Q: The target is a DUF4265 domain-containing protein, with this sequence: MTDDHVKIHFRMDVGEDGWPPASVESLWAVDLGDGTVRLDNTPWFVRGVASDDIIRVEIDEDGARWAGETVRARRTARSG

The starting design is a 75-residue minibinder: PVMRLLRRMIEAKNSIAPPGERGLAQRKRTHAMLLTAYASTARRLGADSKMARRLATLIENVQLDIDHYERKLAQ

Where do they meet?

A: The binder's three helices and a loop cover target strands carrying Lys7, Glu25 and Trp28, and target loops carrying Asp17, Trp19, Asp40, Trp44 and Phe45. Every structure and binding verdict here is computed, not measured. Each mutant is compared with the parent, the best design so far.

Q: How does mutating the binder's alanine 17 to glycine compare with the parent?

A: It outperforms the parent in predicted binding and is carried forward. Either residue at this loop position makes a backbone hydrogen bond to target Trp28. Elsewhere, binder Lys13 gains packing against target Glu25, and binder Arg27 against target Trp44. Glycine's flexibility may let the binder settle more closely.

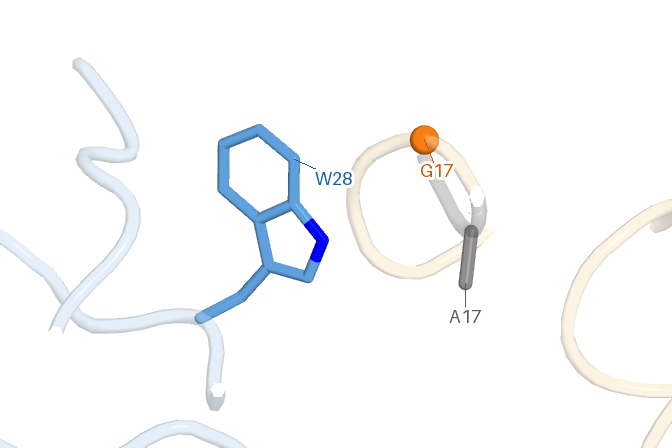
Alanine 17 to glycine beside target Trp28, with the old side chain gray, the new one orange and target residues blue. Each close-up shows one of several predicted models, with close polar atoms joined by dashes; the text goes by what most predictions agree on, which may be fewer bonds.

Q: Is binding diminished by lysine 72 to tyrosine?

A: No, predicted binding is about the same, and the parent stays. In helix 3, Lys72 forms a salt bridge with target Asp40, whereas tyrosine rests against target His5. The new contact may offset the lost one.

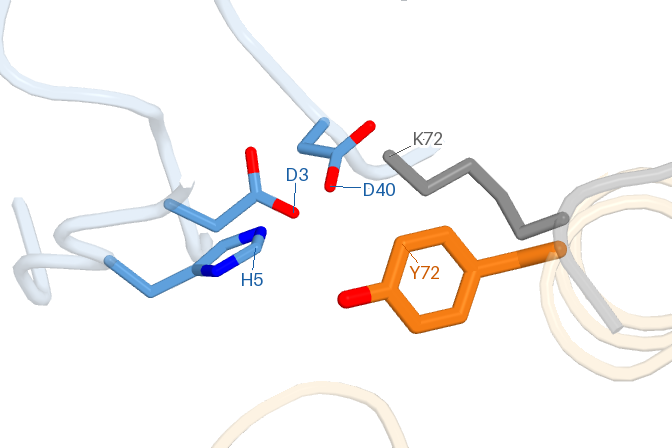
Lysine 72 to tyrosine, with target Asp3, His5 and Asp40.

Q: Is binding better after lysine 13 to glutamine, or not?

A: Not better; the prediction is essentially unchanged, so lysine remains. This helix 1 residue trades its salt bridge with target Glu25 for a hydrogen bond, still touches target Trp44, and adds contacts with target Leu27 and Lys7. A neutral polar partner for Glu25 appears sufficient.

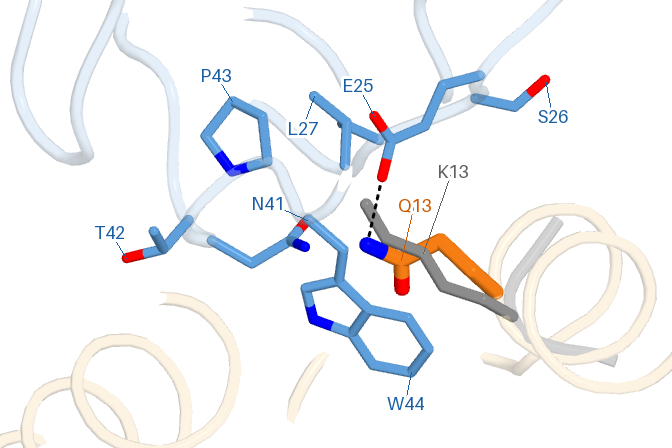
Lysine 13 to glutamine, with target residues including Glu25, Leu27 and Trp44.

Q: What is your verdict on glycine 17 to isoleucine: a help, a hindrance or neither?

A: Neither, by the prediction, and glycine stays. The backbone hydrogen bond to target Trp28 survives, although binder Pro18 loses its packing there and binder Arg27 leaves target Trp44. Since bulky isoleucine matches glycine, flexibility alone cannot explain glycine's advantage over alanine, and the contacts do not settle it.

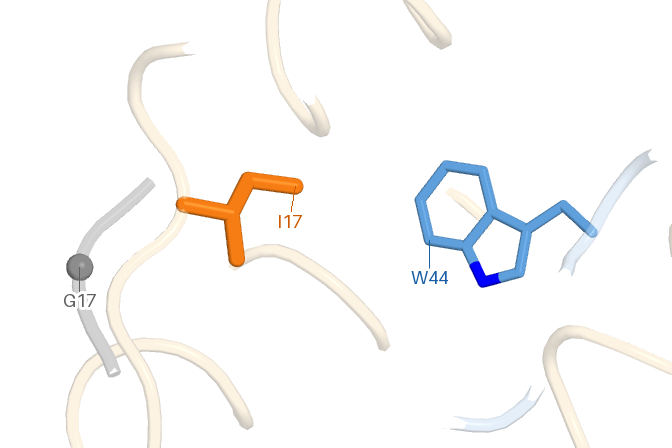
Glycine 17 to isoleucine, with target Trp44 and the old binder laid onto the new pose.

Q: How does arginine 54 to isoleucine compare with the parent?

A: It falls far short in predicted affinity and is dropped. Arg54, in helix 3, forms a salt bridge with target Asp17 and lies against target Trp19. Isoleucine keeps only the Trp19 contact, and binder Arg27 and Val62 lose touch with target Trp44. Despite new contacts elsewhere, leaving Asp17 without a positive partner probably costs a good deal.

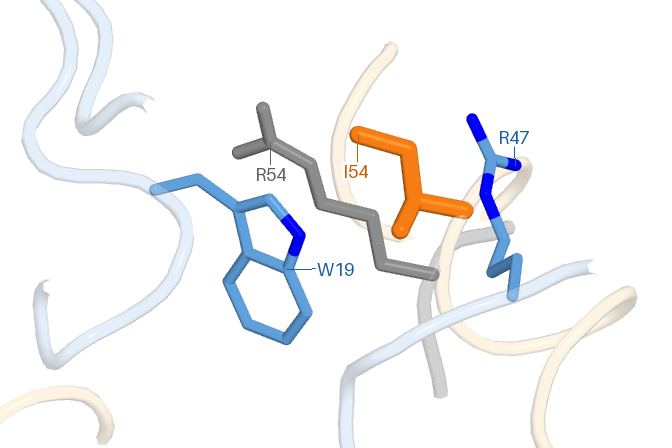
Arginine 54 to isoleucine, with target Trp19 and Arg47 and the old binder laid onto the new pose.

Q: Does leucine 58 to tyrosine diminish binding?

A: Yes, predicted binding is diminished, so leucine stays. From helix 3, Leu58 nestles among target Trp19, Trp44 and Phe45. Tyrosine keeps Trp44 and Phe45 but loses Trp19. Its larger, rigid ring and polar hydroxyl may fit this aromatic cluster less well than a compact aliphatic side chain.

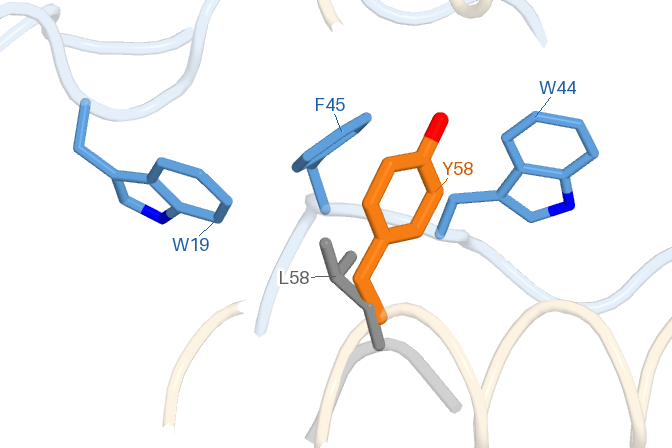
Leucine 58 to tyrosine, with target Trp19, Trp44 and Phe45.

Q: Is binding better or not with isoleucine 10 to methionine?

A: Not better; it is modelled as about equal, and the parent stands. Ile10, in helix 1, sits against target Ala22, Glu25 and Phe45. Methionine gives up Ala22, and binder Asn14 loses its hydrogen bonds to the backbone of target Val24 and Ser26. The remaining packing apparently suffices.

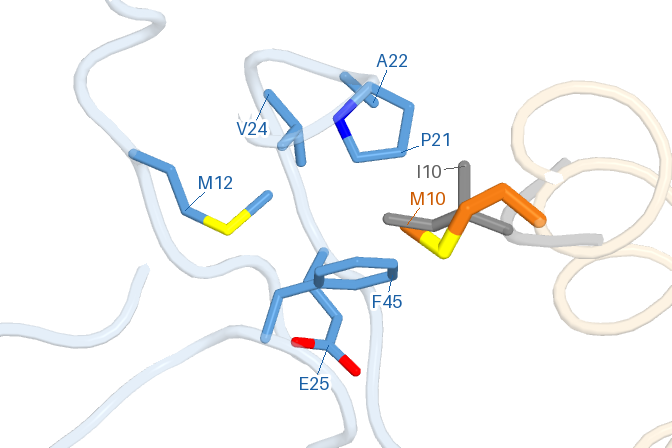
Isoleucine 10 to methionine, with target residues including Ala22, Glu25 and Phe45.

Q: Is arginine 54 to methionine a help, a hindrance or neither?

A: A hindrance to predicted binding, so arginine remains. Methionine keeps the packing against target Trp19 but cannot form the salt bridge to target Asp17. Binder Asp65 and His68 also lose hydrogen bonds to target Asn41 and Asp40, respectively. This time binder Lys50 pairs with Asp17, which may be why the penalty is smaller than with isoleucine.

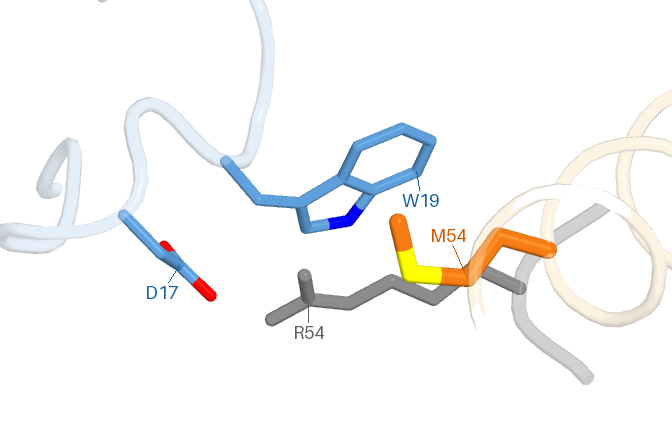
Arginine 54 to methionine, with target Asp17 and Trp19.

Q: How does the isoleucine 16 to aspartate mutant compare with the parent?

A: It outperforms it by a wide margin in predicted affinity and becomes the new parent. Ile16, in the loop after helix 1, offers only a backbone hydrogen bond to target Trp28. Aspartate hydrogen-bonds to Trp28 and engages target Lys7 through both a salt bridge and a backbone hydrogen bond. The gain probably comes from placing a negative charge beside that lysine.

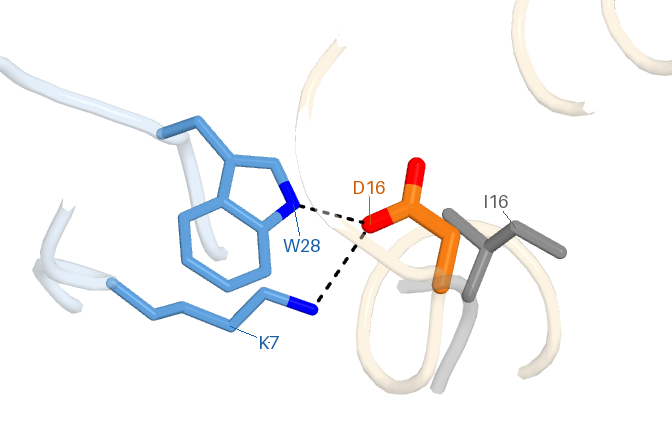
Isoleucine 16 to aspartate, with target Lys7 and Trp28.

Q: Is binding diminished in the threonine 36 to arginine mutant?

A: No, it is predicted to stay about level, and the mutation is not kept. Neither residue at this helix 2 position makes a lasting contact with the target, so the added length and charge presumably have little to act on.

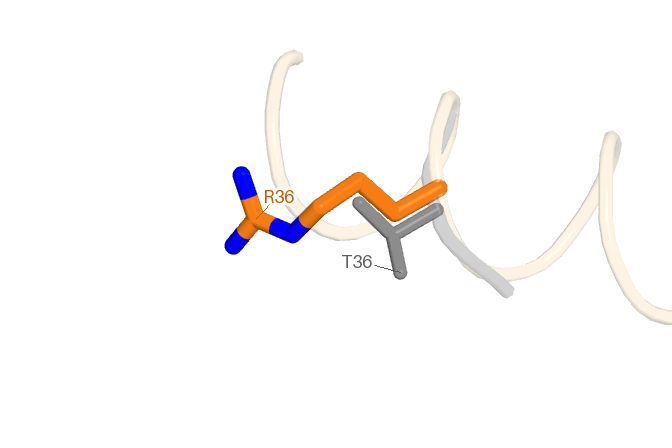
Threonine 36 to arginine, with no target residue close enough to be drawn.

Q: After histidine 68 to phenylalanine, is binding better or not?

A: It is predicted to be worse, so histidine stays. His68, in helix 3, hydrogen-bonds to both the side chain and backbone of target Asp40. Phenylalanine lies against target Asp40, Ser51 and Asp52, but its ring cannot make those bonds. Binder Leu58 also loses contact with target Trp19. The acidic patch seems to prefer a polar partner to extra nonpolar surface.

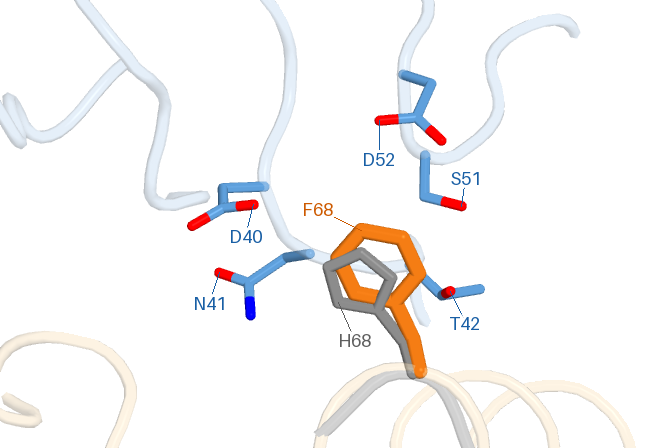
Histidine 68 to phenylalanine, with target residues including Asp40, Ser51 and Asp52.

Q: Would you call isoleucine 10 to leucine a help, a hindrance or neither?

A: Neither, really, in computed binding, and isoleucine remains. Leucine preserves the contacts with target Ala22, Glu25 and Phe45 and adds target Pro21. Together with methionine, this suggests that the position accepts hydrophobic side chains of similar size but different shape.

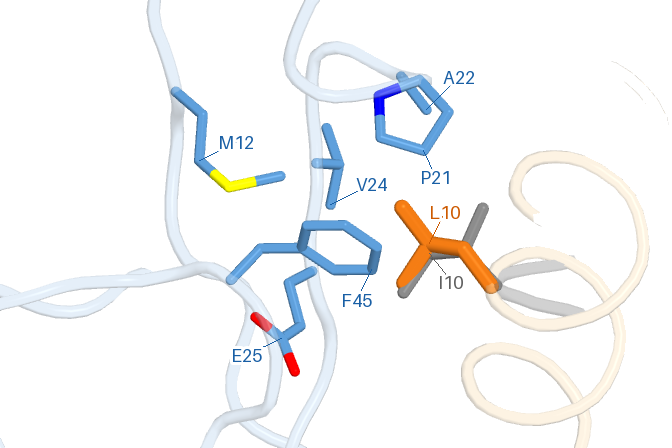
Isoleucine 10 to leucine, with target residues including Pro21, Ala22, Glu25 and Phe45.

Q: Where does aspartate 16 to tyrosine stand against the parent?

A: Its predicted binding falls far short, so aspartate is retained. Tyrosine loses both the salt bridge and the backbone hydrogen bond to target Lys7, leaving just a backbone hydrogen bond to target Trp28, as with isoleucine. Both bulky, uncharged residues trail aspartate badly, which supports the idea that pairing with Lys7 matters.

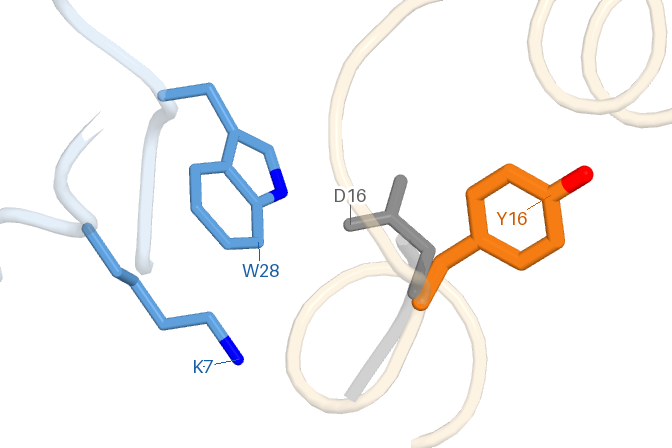
Aspartate 16 to tyrosine, with target Lys7 and Trp28.

Q: Does threonine 30 to tyrosine diminish binding?

A: No, modelled binding is much the same, and the parent stays. Both residues lean on target Trp44 from helix 2, so the larger ring seems to add little. Binder Leu58 loses its contact with target Trp19 here too, suggesting that this loss alone does not explain the results at positions 58 and 68.

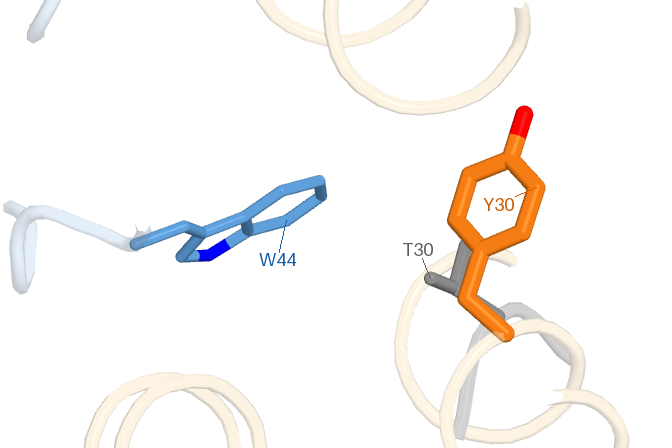
Threonine 30 to tyrosine, with target Trp44.

Q: Is binding better after proline 1 to serine, or not?

A: Better, yes, in the prediction, and this mutant becomes the parent. Neither residue at the binder's N-terminus keeps any steady contact with the target, so the contacts do not explain the gain.

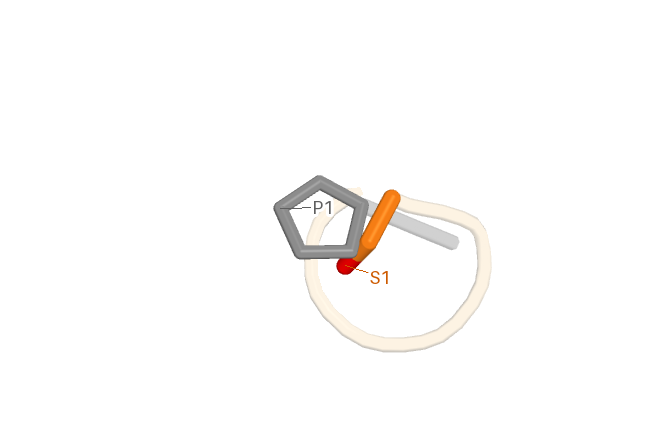
Proline 1 to serine, with no target residue close enough to be drawn.

Q: What about leucine 64 to glutamate: help, hindrance or neither?

A: Neither for predicted binding, so leucine stays. In helix 3, both side chains rest against target Thr42. Glutamate's methylene groups may supply the packing that leucine provides, with no evident benefit from the charge.

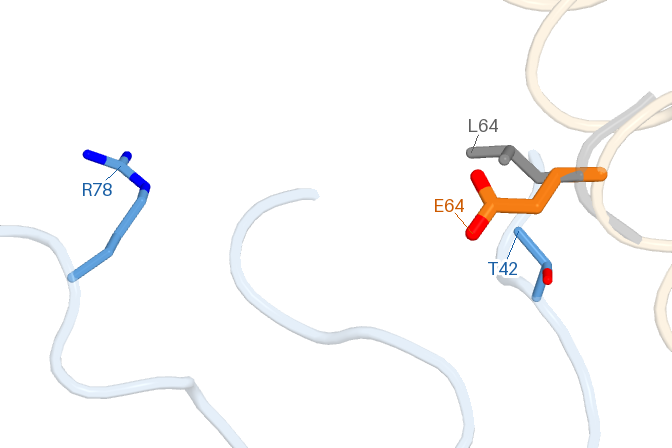
Leucine 64 to glutamate, with target Thr42 and Arg78.

Q: Which design comes out best overall?

A: The one combining alanine 17 to glycine, isoleucine 16 to aspartate and proline 1 to serine, which is predicted to bind far better than the start. Its sequence is: SVMRLLRRMIEAKNSDGPPGERGLAQRKRTHAMLLTAYASTARRLGADSKMARRLATLIENVQLDIDHYERKLAQ

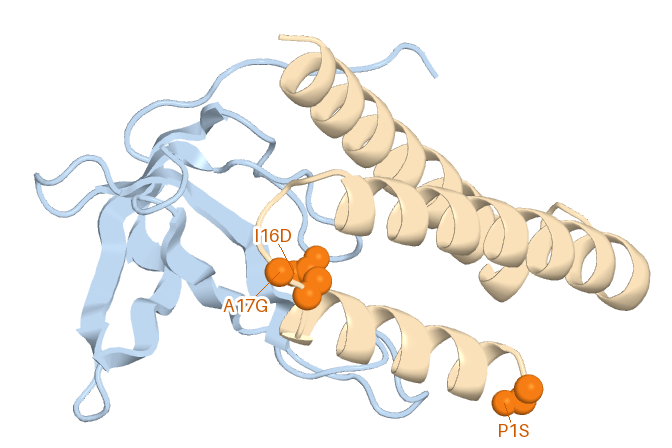
The whole final complex, with the target pale blue, the binder pale orange and the side chains that differ from the start as orange spheres.

Q: What does this target want from a binder?

A: The predictions favor matched charges around a hydrophobic center. Binder position 16 does best with aspartate, facing target Lys7 and Trp28, and position 54 with arginine, which pairs with target Asp17 while lying on Trp19. They also favor compact, nonpolar Leu58 against the target's aromatic cluster and hydrogen-bonding His68 beside target Asp40. Glycine over alanine at 17 and serine over proline at 1 are preferred for unclear reasons.

There is more freedom at binder position 10, which accepts several medium-sized hydrophobic residues, and at 13, where lysine or glutamine can partner target Glu25. The mutations at 30, 36, 64 and 72 make little predicted difference. What the predictions argue against is a bulky uncharged residue at 16, a nonpolar one at 54, tyrosine at 58, or a ring that cannot hydrogen-bond at 68.